Client: My target is a bacterial PAS fold-4 domain-containing protein. The site mixes exposed glutamates, which are costly to strip of water, with hydrophobic side chains. How can a nanobody accommodate both?

Target: MIDEKVIEAFHIMWDSFPAPVRLIHKNKTVLAVNETAQSMGMKTEVPCFAIGTPEAHKGCMANEAITSNKAQVQHVGSEKIKYWLPVKDYPDVYVHYTITIDSAK

Starting nanobody: QVQLVESGGGVVQPGRSLRLSCAASGFRFRYLPVGWYRQAPGKQRELVASISGQSDDTNYADSVKGRFTISRDNSKNTMYLQMNSLKPEDTAVYYCAKRNPLNYSRVGYWGQGTQVTVSS

Folding the sequences together gives this model.
């Protein structure tokens, strides 16, 4: 049983964030997506590996974020940074997003 | 306390329409998956239609596709089932349900049900 308060809190904090963000349970279920992710067609109540491309799932640090209770950060090439964030007081979930860095100089 | 209250059932002739409503309270309706189920006499309860918590992703039983439409109004904490082109085989008690966000095939809470009877 999940405390559904974390879903509301996720929307309060992340709906206005300009990149796609997902709230994911340790069993791989996507519990929520922010407004940006929803506008891109990302779905909830599906496994997280059913979303995106195989490249998007390579090097996943979800288990490390959950077990360590510390944010995990991974640089992918020169243009992307992936984040897996534990949620305080909700040890069975994490927040995941990718930031694309504009390489135009 | 979670409460789900169905309304809109009744007796109608084949080919007619009904609209069911489900008023929800006691949980955060806006972000959670919900659905309509039905149980005909002597049969197991079956999924009729479901709608995801945040996306407009819907799912329908094959027997109702093209005739039934599920929708939700989060400002009113209400889910709807528009039932068009009703057939005698649609006769059942219809239940609204709060579905489990971790296992979408499971129902966490049921309404008490509303009877729909389609007969000539």
């Amino acid at each position: 049983m999940i405390d559904e308060k974390v879903i509301e809190a996720f929307h309060i904090m992340w709906d206005s964030f300009p990149a796609p963000v997902r709230l994911i349970h340790k069993n791989k279920t996507v519990l929520a997506v922010n407004e940006t992710a929803q506008s891109m067609g990302m779905k909830t109540e599906v496994p997280c590996f059913a979303i995106g491309t195989p490249e998007a799932h390579k090097g996943c640090m979800a288990n490390e974020a959950i077990t360590s209770n510390k944010a995990q950060v991974q640089h992918v090439g020169s243009e992307k940074i992936k984040y897996w964030l534990p949620v305080k007081d909700y040890p069975d979930v994490y927040v995941h997003y990718t930031i694309t860095i504009d390489s135009a100089k | 306390q979670v409460q789900l209250v169905e309304s809109g059932g009744g007796v109608v002739q084949p080919g007619r329409s009904l609209r069911l409503s489900c008023a929800a309270s006691g949980f955060r309706f806006r972000y959670l998956p919900v659905g309509w189920y039905r149980q005909a006499p002597g049969k197991q309860r079956e999924l009729v239609a479901s709608i995801s918590g945040q996306s407009d992703d819907t799912n329908y039983a094959d027997s109702v596709k093209g005739r039934f439409t599920i929708s939700r109004d989060n400002s009113k904490n209400t889910m709807y089932l528009q039932m068009n082109s009703l057939k005698p085989e649609d006769t059942a008690v219809y239940y609204c349900a709060k579905r489990n966000p971790l296992n979408y095939s499971r129902v966490g809470y049921w309404g008490q049900g509303t009877q729909v009877t389609v007969s000539s």

Consultant: We can compare each candidate with the current lead, initially this nanobody. All structures and binding effects here are computed predictions, with no laboratory measurement behind them. Numbering runs sequentially along each chain, without an antibody scheme.

Client: Is the R28T nanobody worse at binding than the current lead?

Consultant: No, it is predicted to be equivalent, so the lead stays. In CDR1, arginine's salt bridge to target E8 becomes a threonine hydrogen bond, with packing retained. The charge seems dispensable.

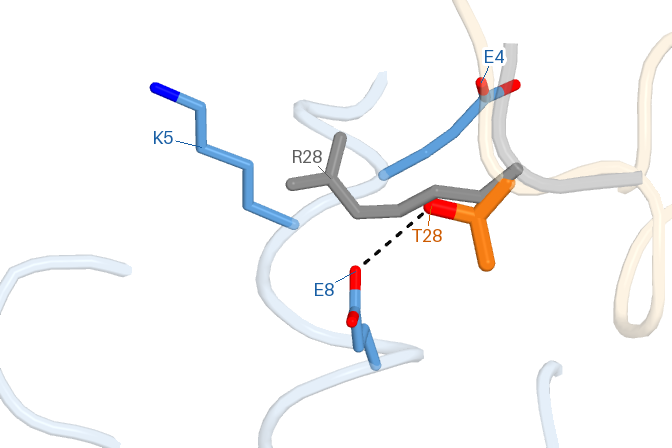
R28T near target E4, K5 and E8, with the old side chain gray, the new one orange and target residues blue. Each close-up shows one of several predicted models, with close polar atoms joined by dashes; only those that persist from model to model count as bonds in the text.

Client: What does Y104L do to affinity?

Consultant: It raises predicted affinity, making this the current lead. The CDR3 tyrosine only grazes target E45, whereas leucine rests against it, perhaps fitting better along the glutamate's methylene groups.

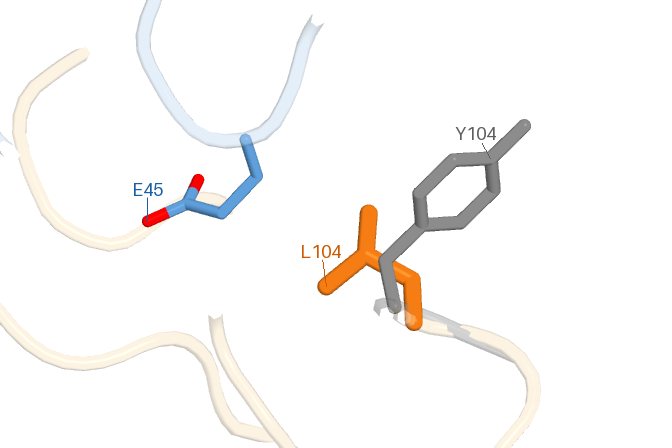
Y104L beside target E45.

Client: Judge P33N+L102R: does binding drop?

Consultant: Yes, predicted binding drops sharply. The lead's CDR1 proline contacts target E45, and its CDR3 leucine nestles against target I2, H25 and L31. This candidate cannot be placed reliably. A charge on that largely hydrophobic patch is a plausible problem, but either mutation could be responsible.

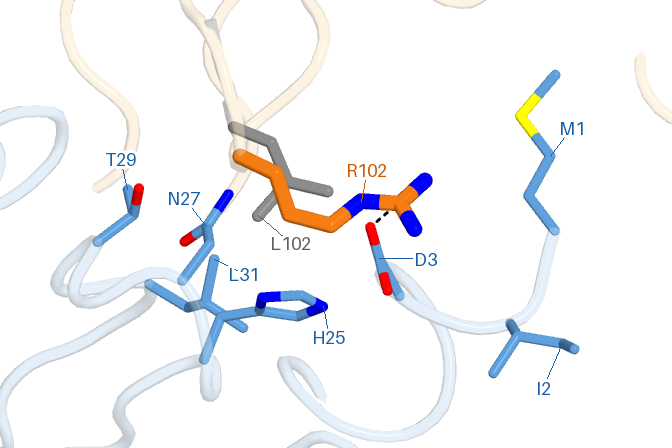
L102R among target residues including I2, H25 and L31.

Client: Verdict on P33H?

Consultant: Detrimental, by prediction. Histidine keeps the contact with target E45 and adds a hydrogen bond. However, binder G53 loses its backbone hydrogen bond to that glutamate, binder R28 its salt bridge to target E8, and binder Y31 its contact with target I7. Proline's rigidity may keep these neighbors aligned.

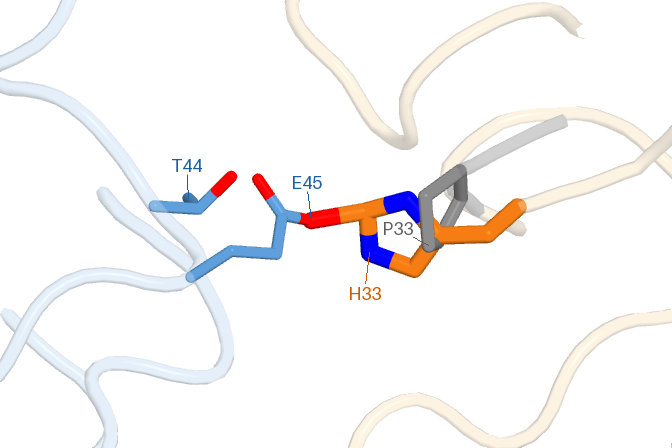
P33H beside target T44 and E45.

Client: How does R28T+L32I look for binding?

Consultant: Promising: modelled binding improves, and both CDR1 mutations join the current lead. Threonine gives up the salt bridge to target E8 but hydrogen-bonds through its backbone to target E4, which isoleucine contacts as leucine does. Binder Y31 now reaches target E8, and binder D56 gains a backbone hydrogen bond to target K43. Since R28T alone is neutral in the starting nanobody, isoleucine probably contributes.

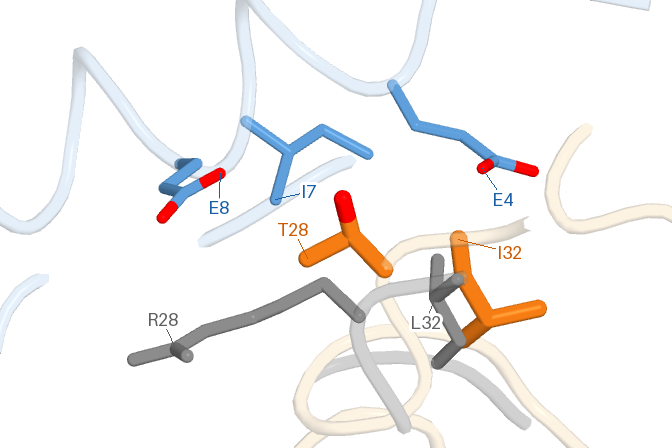
R28T+L32I near target E4, I7 and E8.

Client: Would N100V be a stronger or weaker candidate?

Consultant: Weaker, the prediction suggests. The CDR3 asparagine brushes target M1, while valine finds no lasting contact. Target K43 also trades its hydrogen bond with binder D56 for a salt bridge with binder D57. These shifts do not clearly explain the decline.

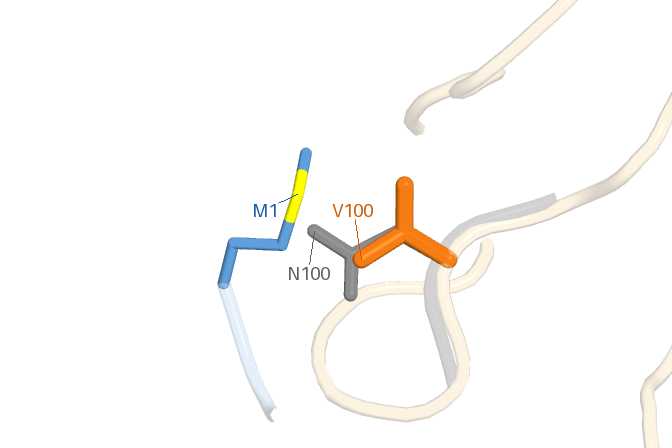
N100V near target M1.

Client: Is Q54R+L102I worse at binding than the current lead?

Consultant: Yes, it is predicted to be worse. In CDR2, glutamine hydrogen-bonds to target H11, Q38 and the V33 backbone. Arginine gains a salt bridge to target D15 but loses the bonds to H11 and V33. Isoleucine adds a backbone hydrogen bond to target N27 but lets go of target I2. Either trade could be unfavorable.

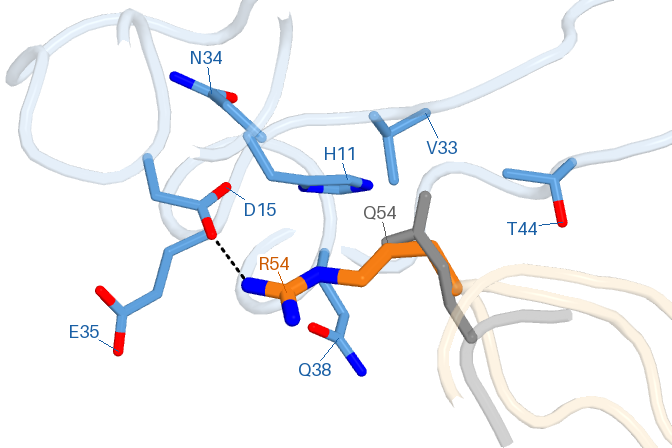
Q54R among target residues including H11, D15, V33 and Q38.

Client: What happens to affinity with S52Y+D56N?

Consultant: Computed affinity falls. Within CDR2, tyrosine leans on target E45, which serine scarcely reaches. Asparagine, though, gives up aspartate's hydrogen bonds to target Q38 and K43, and binder Y31 slips off target E8. Those losses may outweigh the added packing.

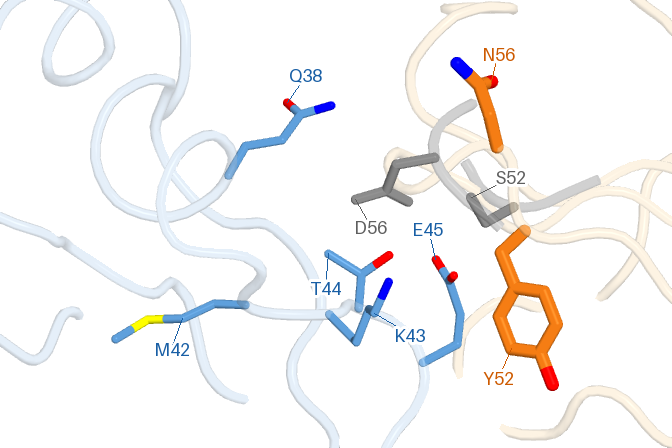
S52Y+D56N near target Q38, K43, T44 and E45.

Client: Does binding drop with T28H+Q54D?

Consultant: Yes, the predicted drop is large. Histidine keeps the backbone bond to target E4 and hydrogen-bonds to target E8. Aspartate retains bonds to target H11 and V33 but loses glutamine's side-chain bond to target Q38. So much survives that contacts alone hardly explain the result. Partly burying aspartate's charge may be costly, though neither mutation is isolated.

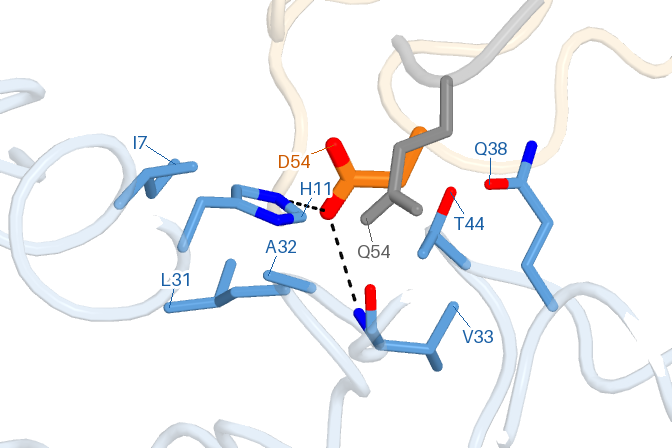
Q54D among target residues including H11, V33, Q38 and T44.

Client: Your verdict on Y31T?

Consultant: Detrimental to predicted binding. The CDR1 tyrosine lies across I7, E8 and H11 on a target helix, while threonine only skims the surface. Binder Q54 also loses its hold on target H11. The broad ring seems both to cover the helix and to support that nearby contact.

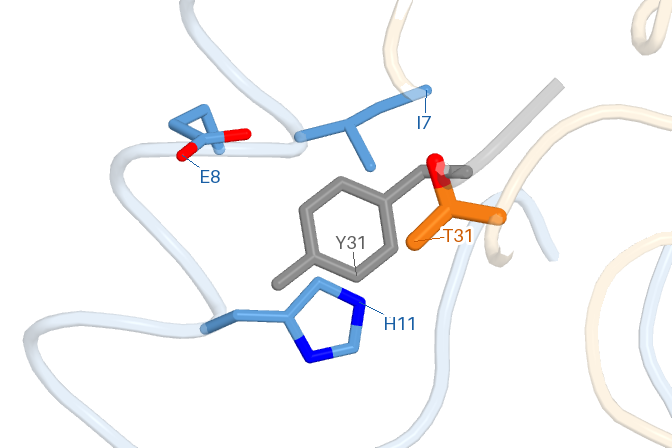
Y31T beside target I7, E8 and H11.

Client: How does Y31D look?

Consultant: Very poor: modelled binding deteriorates greatly, and no dependable arrangement of the complex emerges. Aspartate removes the ring and would put a negative charge near target E8, so repulsion probably compounds the lost packing.

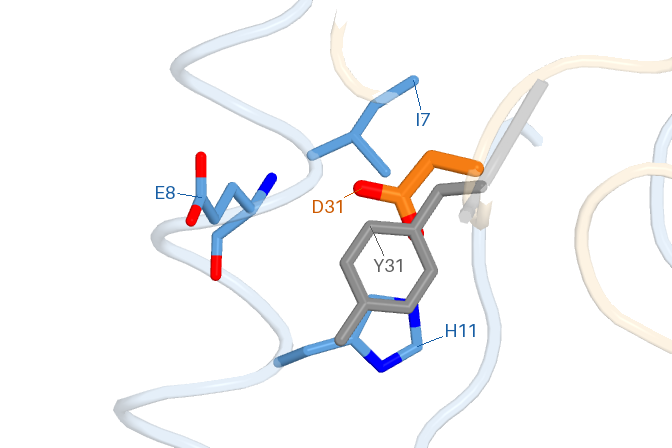
Y31D laid onto the current lead's pose, beside target I7, E8 and H11.

Client: Would T28H+I32H bind more strongly or more weakly?

Consultant: More weakly, by prediction. Binder H28 and H32 hydrogen-bond to target E8 and E4 respectively. However, threonine's backbone bond to target E4 disappears, as does the contact between binder Y31 and target E8. New hydrogen bonds must repay the cost of displacing water, and these may not.

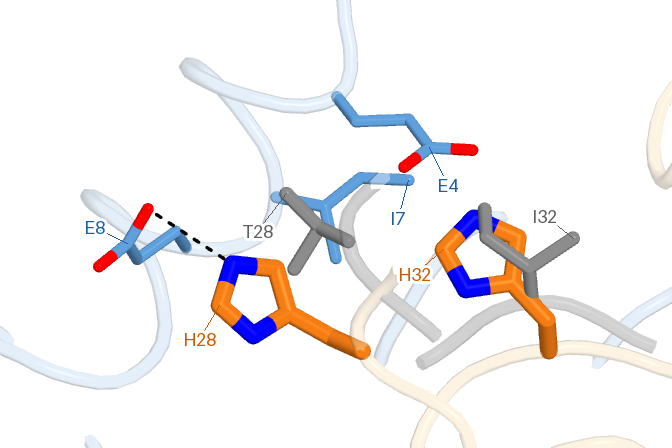
T28H+I32H near target E4, I7 and E8.

Client: Is D56G+N100F a worse binder than the current lead?

Consultant: Yes, it is expected to be worse. Phenylalanine settles against target M1, which asparagine merely brushes, and binder S55 and D57 engage target K43. Glycine, however, loses aspartate's bonds to target Q38 and K43 and may loosen CDR2. The two mutations' effects cannot be separated.

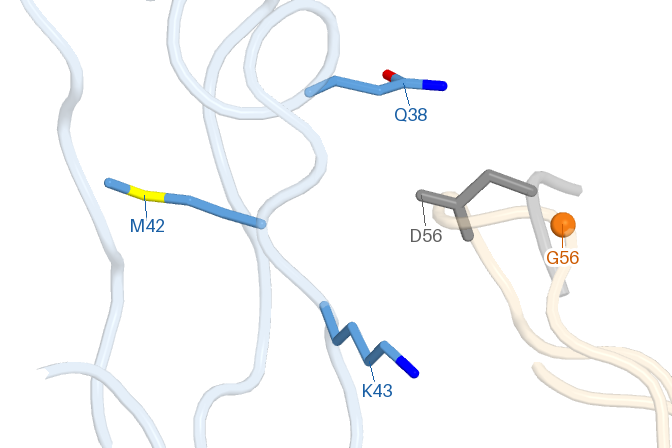
D56G near target Q38, M42 and K43.

Client: What does Q54L+D56L do to affinity?

Consultant: It greatly reduces predicted affinity. Binder L54 keeps only a contact with target H11, and binder L56 has no stable partner. Leucine side chains cannot hydrogen-bond, so the likely cause is the lost polar network around target V33 and Q38.

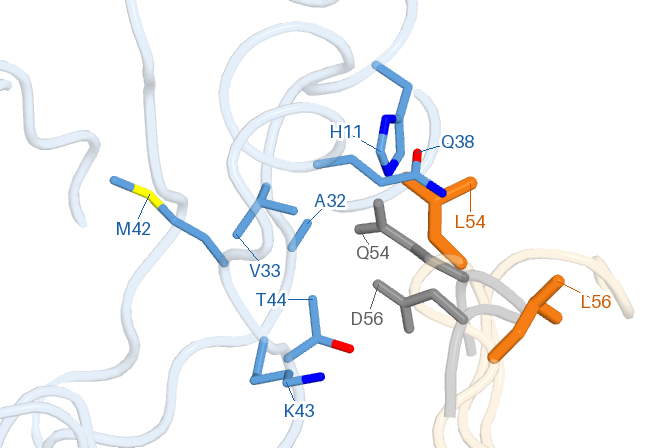
Q54L+D56L among target residues including H11, V33, Q38 and K43.

Client: Judge I32Y+S105D: does binding drop?

Consultant: No, predicted binding climbs markedly, and this becomes the current lead. Tyrosine keeps the contact with target E4, extends to target I7 and hydrogen-bonds to target E8, as binder T28 now does too. A ring tipped with a hydroxyl suits such a mixed surface. Neither serine nor aspartate at CDR3 position 105 consistently touches the target, so tyrosine offers the more visible explanation, but an indirect contribution from aspartate remains possible.

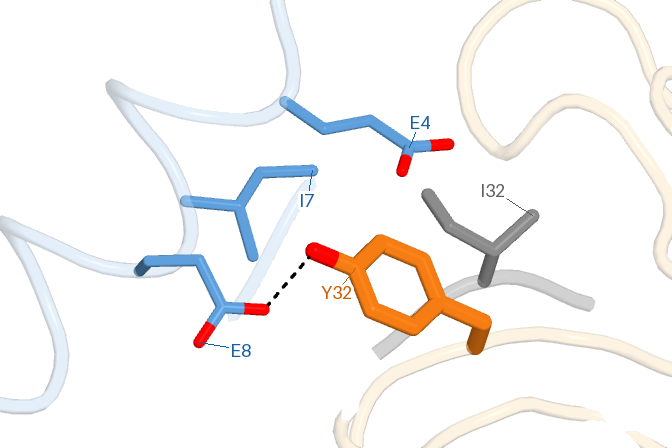
I32Y beside target E4, I7 and E8.

Client: Verdict on T28K?

Consultant: Detrimental in the prediction, so threonine stays. Lysine lies against target E8 without forming a salt bridge or keeping threonine's hydrogen bond, and binder Y31 loses target I7. Opposite charges apparently need suitable geometry to help.

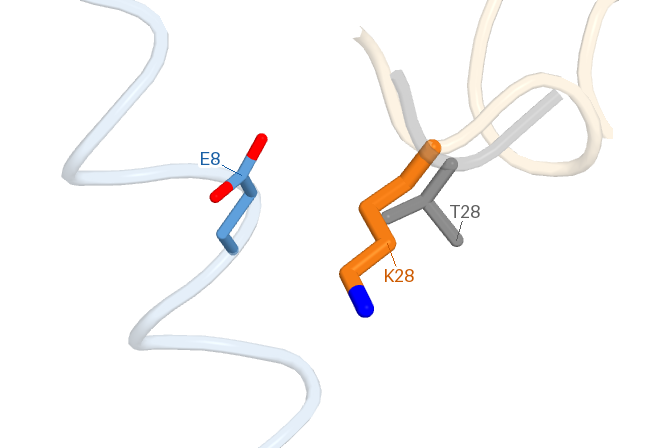
T28K beside target E8.

Client: Which candidate is best overall?

Consultant: The one carrying R28T+L32Y+Y104L+S105D relative to the start. It is predicted to bind far better, with a confidently modelled interface.

Its sequence: QVQLVESGGGVVQPGRSLRLSCAASGFTFRYYPVGWYRQAPGKQRELVASISGQSDDTNYADSVKGRFTISRDNSKNTMYLQMNSLKPEDTAVYYCAKRNPLNLDRVGYWGQGTQVTVSS

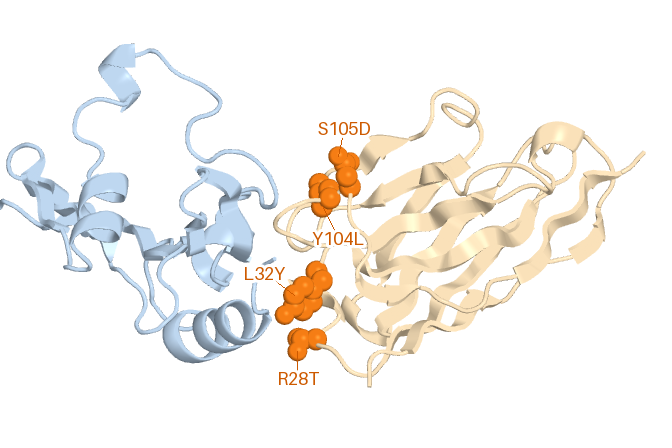
The whole final complex, with the target pale blue, the binder pale orange and side chains that differ from the start as orange spheres.

Client: What does this target want from a binder?

Consultant: Along the target helix bearing E4, I7, E8 and H11, the predictions favor aromatic coverage with well-placed polar groups: tyrosines at binder positions 31 and 32, binder T28 hydrogen-bonding to target E8, and binder K98 pairing with target E4. Around target E45, they favor nonpolar packing from binder P33 and L104, plus the backbone bond from binder G53.

In CDR2, they favor a neutral glutamine at 54 for target V33 and Q38, and retaining the aspartates at 56 and 57, the latter paired with target K43. In CDR3, leucine at 102 covers target I2, H25 and L31. The preferences at binder positions 54, 56 and 102 are less certain because they rest on paired mutations.

The predictions argue against shrinking binder Y31, especially to an acidic residue, against making CDR2's polar contacts hydrophobic, and against adding a charge or hydrogen bond at the expense of the contacts around it.